# Side-chain replacements in a nanobody against a YwqK family antitoxin

The target was the YwqK family antitoxin of a toxin-antitoxin system from Dasania.

Target sequence: MKAIHFFTRLISVSLLCAHIHAQAQADFNCPEGTKKIGVAPPSGTQVKCLNEQGERHGPFWMWYSNGQMMQALQFKNGLEHGKQQAWFPNGNLMMEGVSIDGSRNKGFKYFNYYGEPVDIEFKTAP

Starting nanobody, numbered sequentially along the chain: QVQLVESGGGLVQVGGSLRLSCVVSGSVSFVLSMGWYRQAPGKRREMVADIFFNGSTDYAGSVKGRFTISRDNAKKTSYLQMNNVKPEDTGVYYCRLVAVDTYWGQGTQVTVSS

Folding the sequences together gives this model.
Amino acid sequence: MKAIHFFTRLISVSLLCAHIHAQAQADFNCPEGTKKIGVAPPSGTQVKCLNEQGERHGPFWMWYSNGQMMQALQFKNGLEHGKQQAWFPNGNLMMEGVSIDGSRNKGFKYFNYYGEPVDIEFKTAP
Amino acid sequence: QVQLVESGGGLVQVGGSLRLSCVVSGSVSFVLSMGWYRQAPGKRREMVADIFFNGSTDYAGSVKGRFTISRDNAKKTSYLQMNNVKPEDTGVYYCRLVAVDTYWGQGTQVTVSS
């Protein structure tokens, strides 16, 4: 009786951990023809995809040592391309935007440590 | 204006060492990373190393274990320590800064000779 309840509790915890693991793996997908390098917390702090030339291609995710996401970047053949996000160690958003062929020109939003927007539009205006 | 100035390039023998420096001048907000890229004649510019704002690093497979990127925030400088250099390390080395925009240096030549 106690062994069955203990086993059930361990299964429940394992199922929760597996569900969280499965969600993370489902969200981190390397493009066809690329190689996945690295592991997510707790075993590591970086995961990326490399094309056959060894260039970043697809997602590149990084975490703080506390397990909070630090950066979630997207690459195409070595250049930033797609959605780019960064966070502070407290989990507040630091930056998000879309890069095109390595350029961040427009659409990036920046926030301070307390989550307040920071206006830097003068950098993107002609 | 933000400018990146590389120094420390030159001629180095196979198996030798060289240290590159990149100094950032001007004011820059939201520095996310500094890095080093290189370009050999007839090849595309390739990533060599990045150091991110929390101090974590990432390296190209071809240089991992031989090259070390570091930074000195007070001096606004990144360094690339190149050890055990090989002929395939020959090229123009560019400093890169990722912040509110992406900035590049003018490059410094590294030539590995026999």
């Amino acid at each position: 009786m106690k062994a069955i309840h203990f086993f059930t509790r361990l299964i429940s915890v394992s199922l929760l951990c597996a569900h969280i693991h499965a969600q993370a793996q489902a969200d981190f997908n390397c493009p066809e023809g690329t190689k996945k390098i690295g592991v997510a917390p707790p075993s590591g702090t970086q995961v990326k995809c490399l094309n056959e030339q060894g260039e970043r291609h697809g997602p590149f995710w990084m975490w703080y040592s506390n397990g909070q996401m630090m950066q979630a970047l997207q690459f195409k053949n070595g250049l930033e391309h797609g959605k780019q996000q960064a966070w502070f160690p407290n989990g507040n958003l630091m930056m998000e935007g879309v890069s095109i062929d390595g350029s961040r020109n427009k659409g990036f939003k920046y926030f301070n440590y307390y989550g307040e927007p920071v206006d830097i539009e003068f950098k993107t205006a002609p | 204006q933000v400018q990146l100035v590389e120094s420390g390039g030159g001629l180095v023998q196979v198996g030798g060492s060289l240290r590159l420096s990149c100094v950032v001048s001007g004011s820059v907000s939201f520095v996310l990373s500094m890095g080093w890229y290189r370009q050999a004649p007839g090849k595309r510019r390739e990533m060599v190393a990045d150091i991110f704002f929390n101090g974590s690093t990432d390296y190209a497979g071809s240089v991992k274990g031989r090259f070390t990127i570091s930074r000195d925030n007070a001096k606004k400088t990144s360094y690339l320590q190149m050890n055990n250099v090989k002929p395939e390390d020959t090229g123009v080395y560019y400093c890169r800064l990722v912040a509110v925009d992406t900035y590049w240096g003018q490059g410094t030549q590294v030539t590995v000779s026999s």

All structures and binding outcomes described here were computed, with no experimental measurements behind them.

Step 1. The nanobody received L32F in CDR1 and V100Y in CDR3. L32 had only grazed target Q71, A86, M94, M95 and R104, while V100 had rested on target Y110 and I120, with a backbone hydrogen bond to Y110. With these replacements, predicted engagement was enhanced, and the variant became the working design. F32 settled against target M95, and Y100 kept the packing but not the hydrogen bond; binder F30 lost contact with target F111. The larger rings probably filled this hydrophobic surface better, though neither could be credited alone.

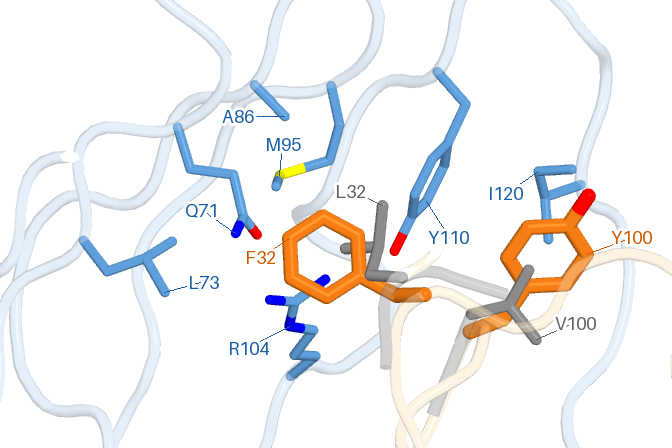
L32F and V100Y near target M95, Y110 and I120, with old side chains gray, new ones orange and target residues blue. The close-ups each come from a single predicted structure, whose polar contacts are dashed; the description keeps to bonds found in a majority of the models.

Step 2. F52I and T57H altered CDR2, where F52 had lain against target F60 and M62, and T57 had made a backbone hydrogen bond to target Q46. Relative to the working design, predicted binding deteriorated sharply, and the pair was dropped. No reliable complex emerged. Branched isoleucine may have been a poor substitute for a flat ring.

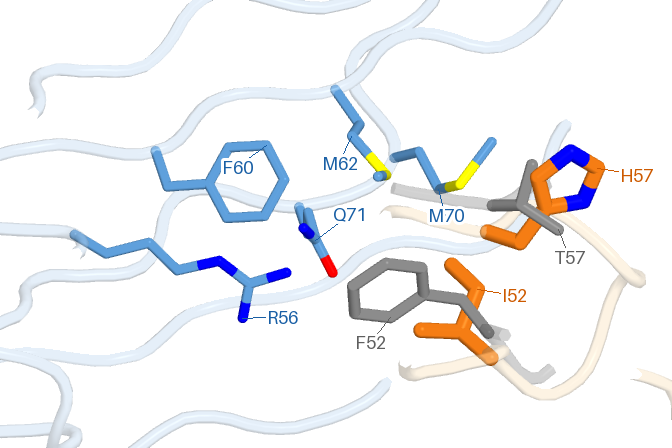
F52I and T57H with target F60, M62 and M70.

Step 3. F32K in CDR1 accompanied F53M in CDR2. F32 had touched target M95, and F53 target M70, Q71 and M94. The replacements greatly weakened predicted affinity and were discarded. The nanobody could not be placed with confidence, perhaps because a charge had entered a nonpolar patch while both rings were removed.

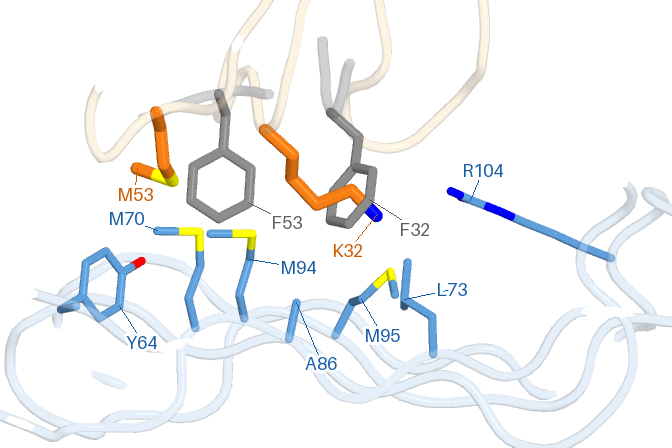
F32K and F53M with target M70, M94 and M95.

Step 4. F52L changed the CDR2 residue resting on target F60 and M62, and Y100I the CDR3 residue resting on target Y110 and I120. Owing to this pair, the modelled interaction was severely undermined, and the working design stood. The binding geometry was uncertain. Since both new residues were hydrophobic, the loss suggested that shape mattered at one or both sites.

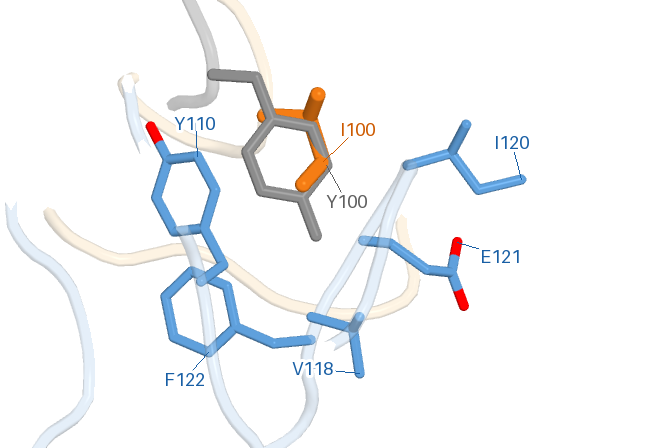
Y100I with target Y110, I120 and F122.

Step 5. F53M was paired with R96Y in CDR3. F53 had contacted target M70, Q71 and M94, whereas R96 had merely brushed target G102. The likely result was a large loss in affinity, and neither was kept. The nanobody shifted: M53 met target Y64 and M70, and Y96 found no stable partner. Binder F30, F52 and W104 gained packing, but binder F32 left target M95 and binder D58 left target F60. The new contacts apparently did not repay the disruption.

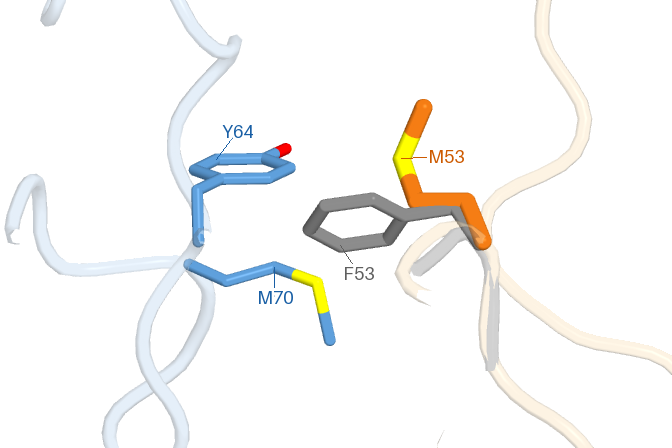
F53M with target Y64 and M70, the old binder superimposed on the new pose.

Step 6. F53H and R96W revisited the ring on target M70, Q71 and M94 and the arginine near target G102. The prediction was a much worse binder, which was set aside. H53 retained target M70 and M94 but not Q71, and W96 made no lasting contact. Binder Y37 gained a hydrogen bond to the backbone of target G78, while binder T57 lost its bond to target Q46. Histidine may have been too polar for the methionines, or the arginine mattered more than its contacts implied.

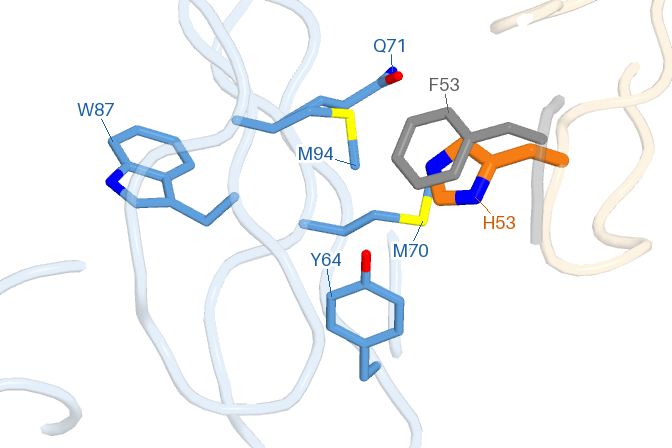
F53H with target M70, Q71 and M94.

Step 7. S56R and Y59F changed loosely engaged CDR2 residues, S56 near target Q46, M62 and M70, and Y59 near target K48. With these replacements, predicted engagement was roughly preserved, and the working design stayed as it was. R56 hydrogen-bonded to target T45, Q46 and the W63 backbone and lay along M62 and M70; F59 remained peripheral. Among other changes, binder R96 gained a salt bridge to target E80, while binder F53 lost target Q71 and T57 lost its hydrogen bond. Those losses, with the cost of desolvating arginine, may have cancelled the gains.

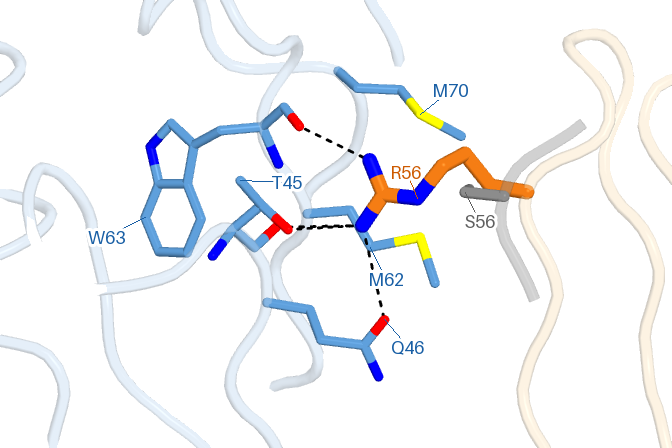
S56R with target T45, Q46, M62, W63 and M70.

Step 8. T57R in CDR2 came with T102S in CDR3. T57 had formed its backbone bond to target Q46, and T102 a hydrogen bond to the backbone of target G102. Against the working design, predicted binding deteriorated, and both threonines were retained. R57 kept the backbone bond, but S102 only skimmed target G102 and R104. Threonine's methyl group may have helped orient the lost hydrogen bond.

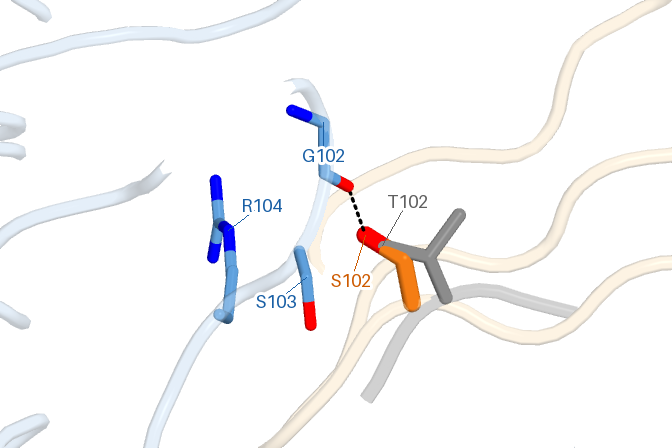
T102S with target G102, S103 and R104.

Step 9. D58L was combined with Y100R. In CDR2, D58 had formed salt bridges with target K48 and R56 and packed against K48 and F60; Y100 had covered target Y110 and I120. The pair greatly weakened predicted affinity and was dropped. No dependable pose resulted. Removing an acid from basic partners and placing a charge on hydrophobic ones were both plausible causes.

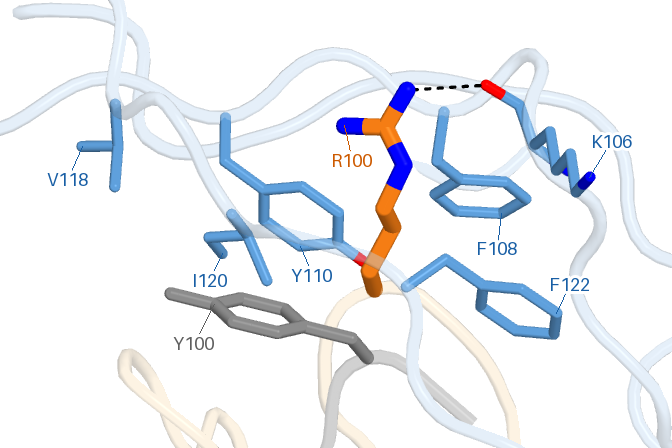
Y100R with target K106, Y110 and I120.

Step 10. D50N and F52L lay in CDR2, where D50 had formed a salt bridge with target R56 and F52 had touched target F60 and M62. Through these replacements, the modelled interaction was badly undermined, and neither was adopted. The contacts could not be established. Asparagine matches aspartate in size but lacks its charge, which may have compounded the loss of the ring.

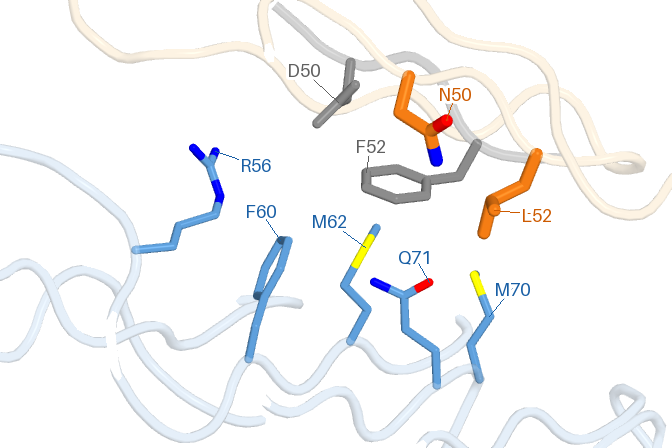
D50N and F52L with target R56, F60 and M62.

Step 11. F52T and R96D replaced the ring on target F60 and M62 and the arginine bordering target G102. A large loss in affinity appeared probable, so the working design stood. T52 scarcely reached target Q71, and D96 had no steady partner. Binder F53 lost packing with target M70 and Q71, as did binder D58 with target K48, although binder A99 gained a backbone bond to target Y110. This suggested that F52 also braced its neighbours.

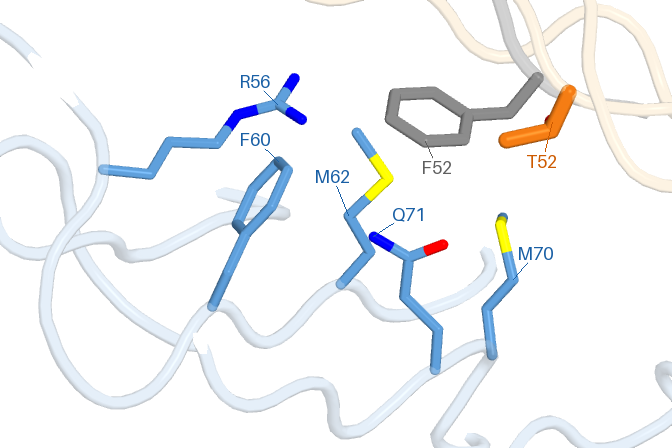
F52T with target F60, M62 and Q71.

Step 12. D50Q changed the salt-bridge partner of target R56, and Y103T a CDR3 residue in faint contact with target T124. The prediction was a far worse binder, and the pair was discarded. Without a trustworthy pose, loss of the charge pair was the simplest inference, though Y103T could have contributed.

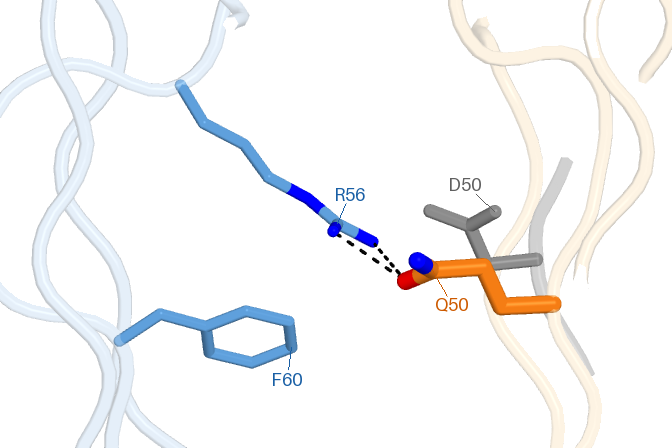
D50Q with target R56 and F60.

Step 13. F53Y and S56Y placed tyrosines in CDR2. F53 had sat on target M70, Q71 and M94, with S56 lightly touching target Q46, M62 and M70. With both in place, expected engagement was severely impaired, and neither was kept. No convincing complex formed. A buried hydroxyl at 53 or crowding at 56 might have been responsible.

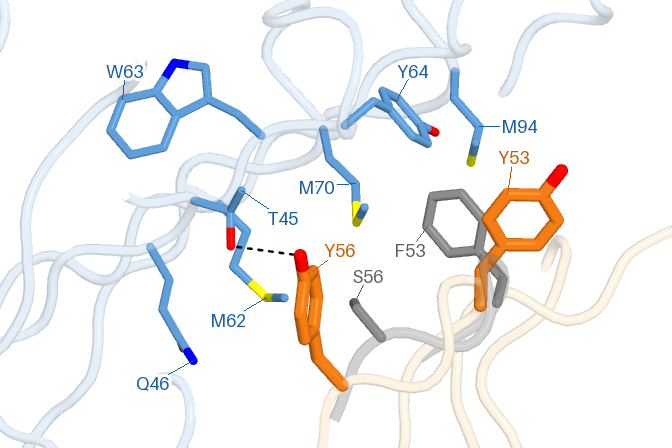
F53Y and S56Y with target M62, Y64, M70 and M94.

Step 14. F30R in CDR1 accompanied D101W in CDR3. F30 had only brushed target M94, and D101 target S103, R104 and K123. Relative to the working design, predicted binding improved, and both replacements were carried forward. R30 packed against target M94 and hydrogen-bonded to the backbones of M94 and F111. W101 spread across target R104, N105, K106, A125 and P126, and binder Y103 also reached P126. Turning marginal contacts into close ones probably explained the gain, though the shares were unknown.

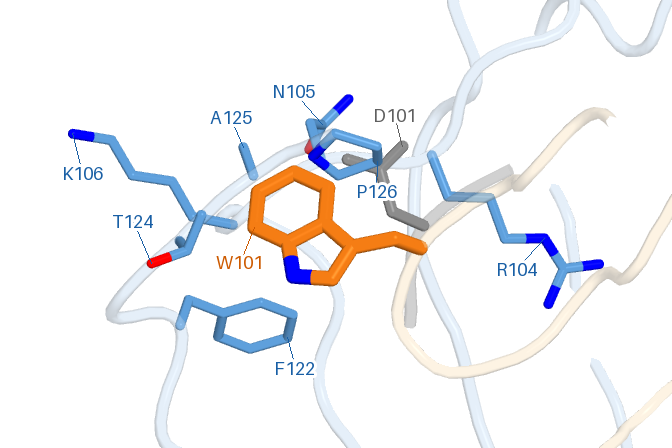
D101W with target R104, N105, K106, A125 and P126.

Step 15. F52H and D58N altered the ring on target F60 and M62 and the acid paired with target K48 and R56. They greatly weakened predicted affinity and were dropped. The pose was unresolved; similar shapes apparently could not stand in for hydrophobicity, charge or both.

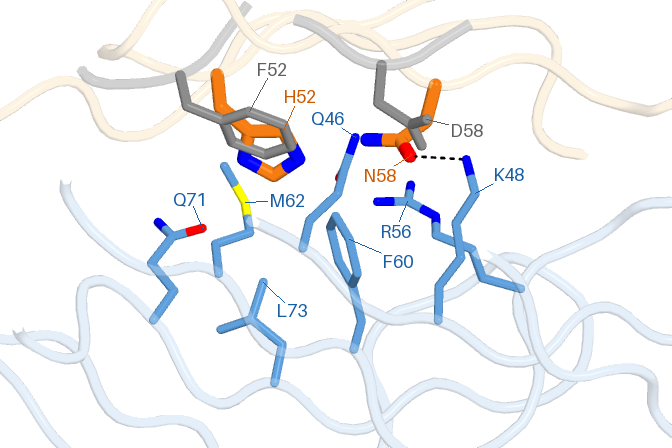
F52H and D58N with target K48, R56, F60 and M62.

Step 16. F52R and D58V changed the same partners of target F60, M62, K48 and R56. Because of them, the modelled interaction was heavily undermined, and the working design stood. No reliable placement was found. Adding a cation while removing an anion probably suited this basic patch poorly.

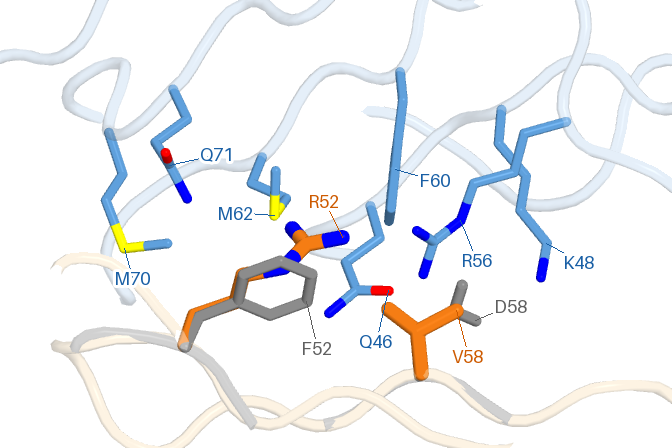
F52R and D58V with target K48, R56 and F60, the variant superimposed on the earlier pose.

Step 17. F53L was joined by T57Y. In the working design, F53 had touched target Y64, M70, Q71 and M94, and T57 had bonded to target Q46. The likely result was a loss in affinity, and neither was adopted. Y57 preserved the backbone bond, while L53 kept every partner except target Y64. The missing aromatic contact was a plausible cause.

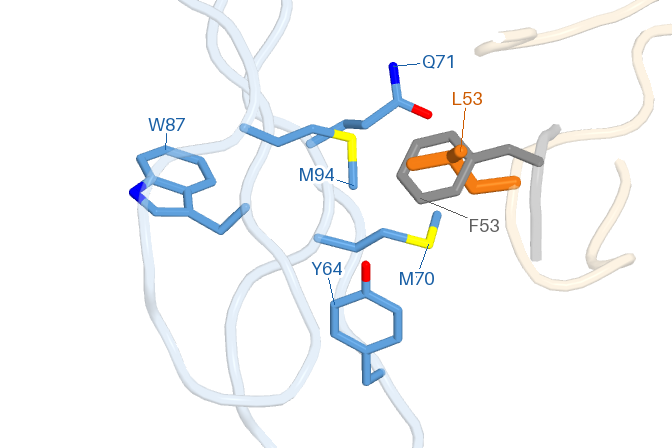
F53L with target Y64, M70, Q71 and M94.

The best design carried L32F and V100Y from step 1 and F30R and D101W from step 14. It had a confidently modelled interface and was predicted to bind far better than the starting nanobody.

Final sequence: QVQLVESGGGLVQVGGSLRLSCVVSGSVSRVFSMGWYRQAPGKRREMVADIFFNGSTDYAGSVKGRFTISRDNAKKTSYLQMNNVKPEDTGVYYCRLVAYWTYWGQGTQVTVSS

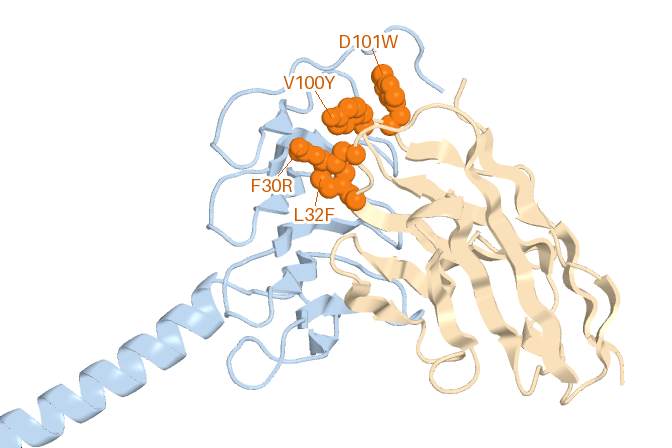
The final complex, with the target pale blue, the binder pale orange, and the side chains from F30R, L32F, V100Y and D101W as orange spheres.

The predictions favored aromatic side chains over the target's hydrophobic strands: binder F52 on target F60 and M62, binder F53 on target Y64, M70 and M94, binder F32 on target A86, M94, M95 and Y110, and binder Y100 on target Y110, I120 and F122. They also favored the combination of a broad tryptophan at binder position 101, against the target's loops, with an arginine at 30 that could reach the target backbone. Complementary charges completed the interface, with binder D50 and D58 facing the target's R56 and K48 patch, and binder R44 and R96 paired with target E55 and E80, respectively.

The changes to avoid were replacing binder F52, F53 or R96, removing the negative charge at 50 or 58, and putting a positive charge at 32 or 100. Every variant that did so had weaker predicted binding, even when the replacement looked conservative. Because replacements always came in pairs, these preferences remained inferences, best supported at 52 and 53, where losses recurred with many different companions.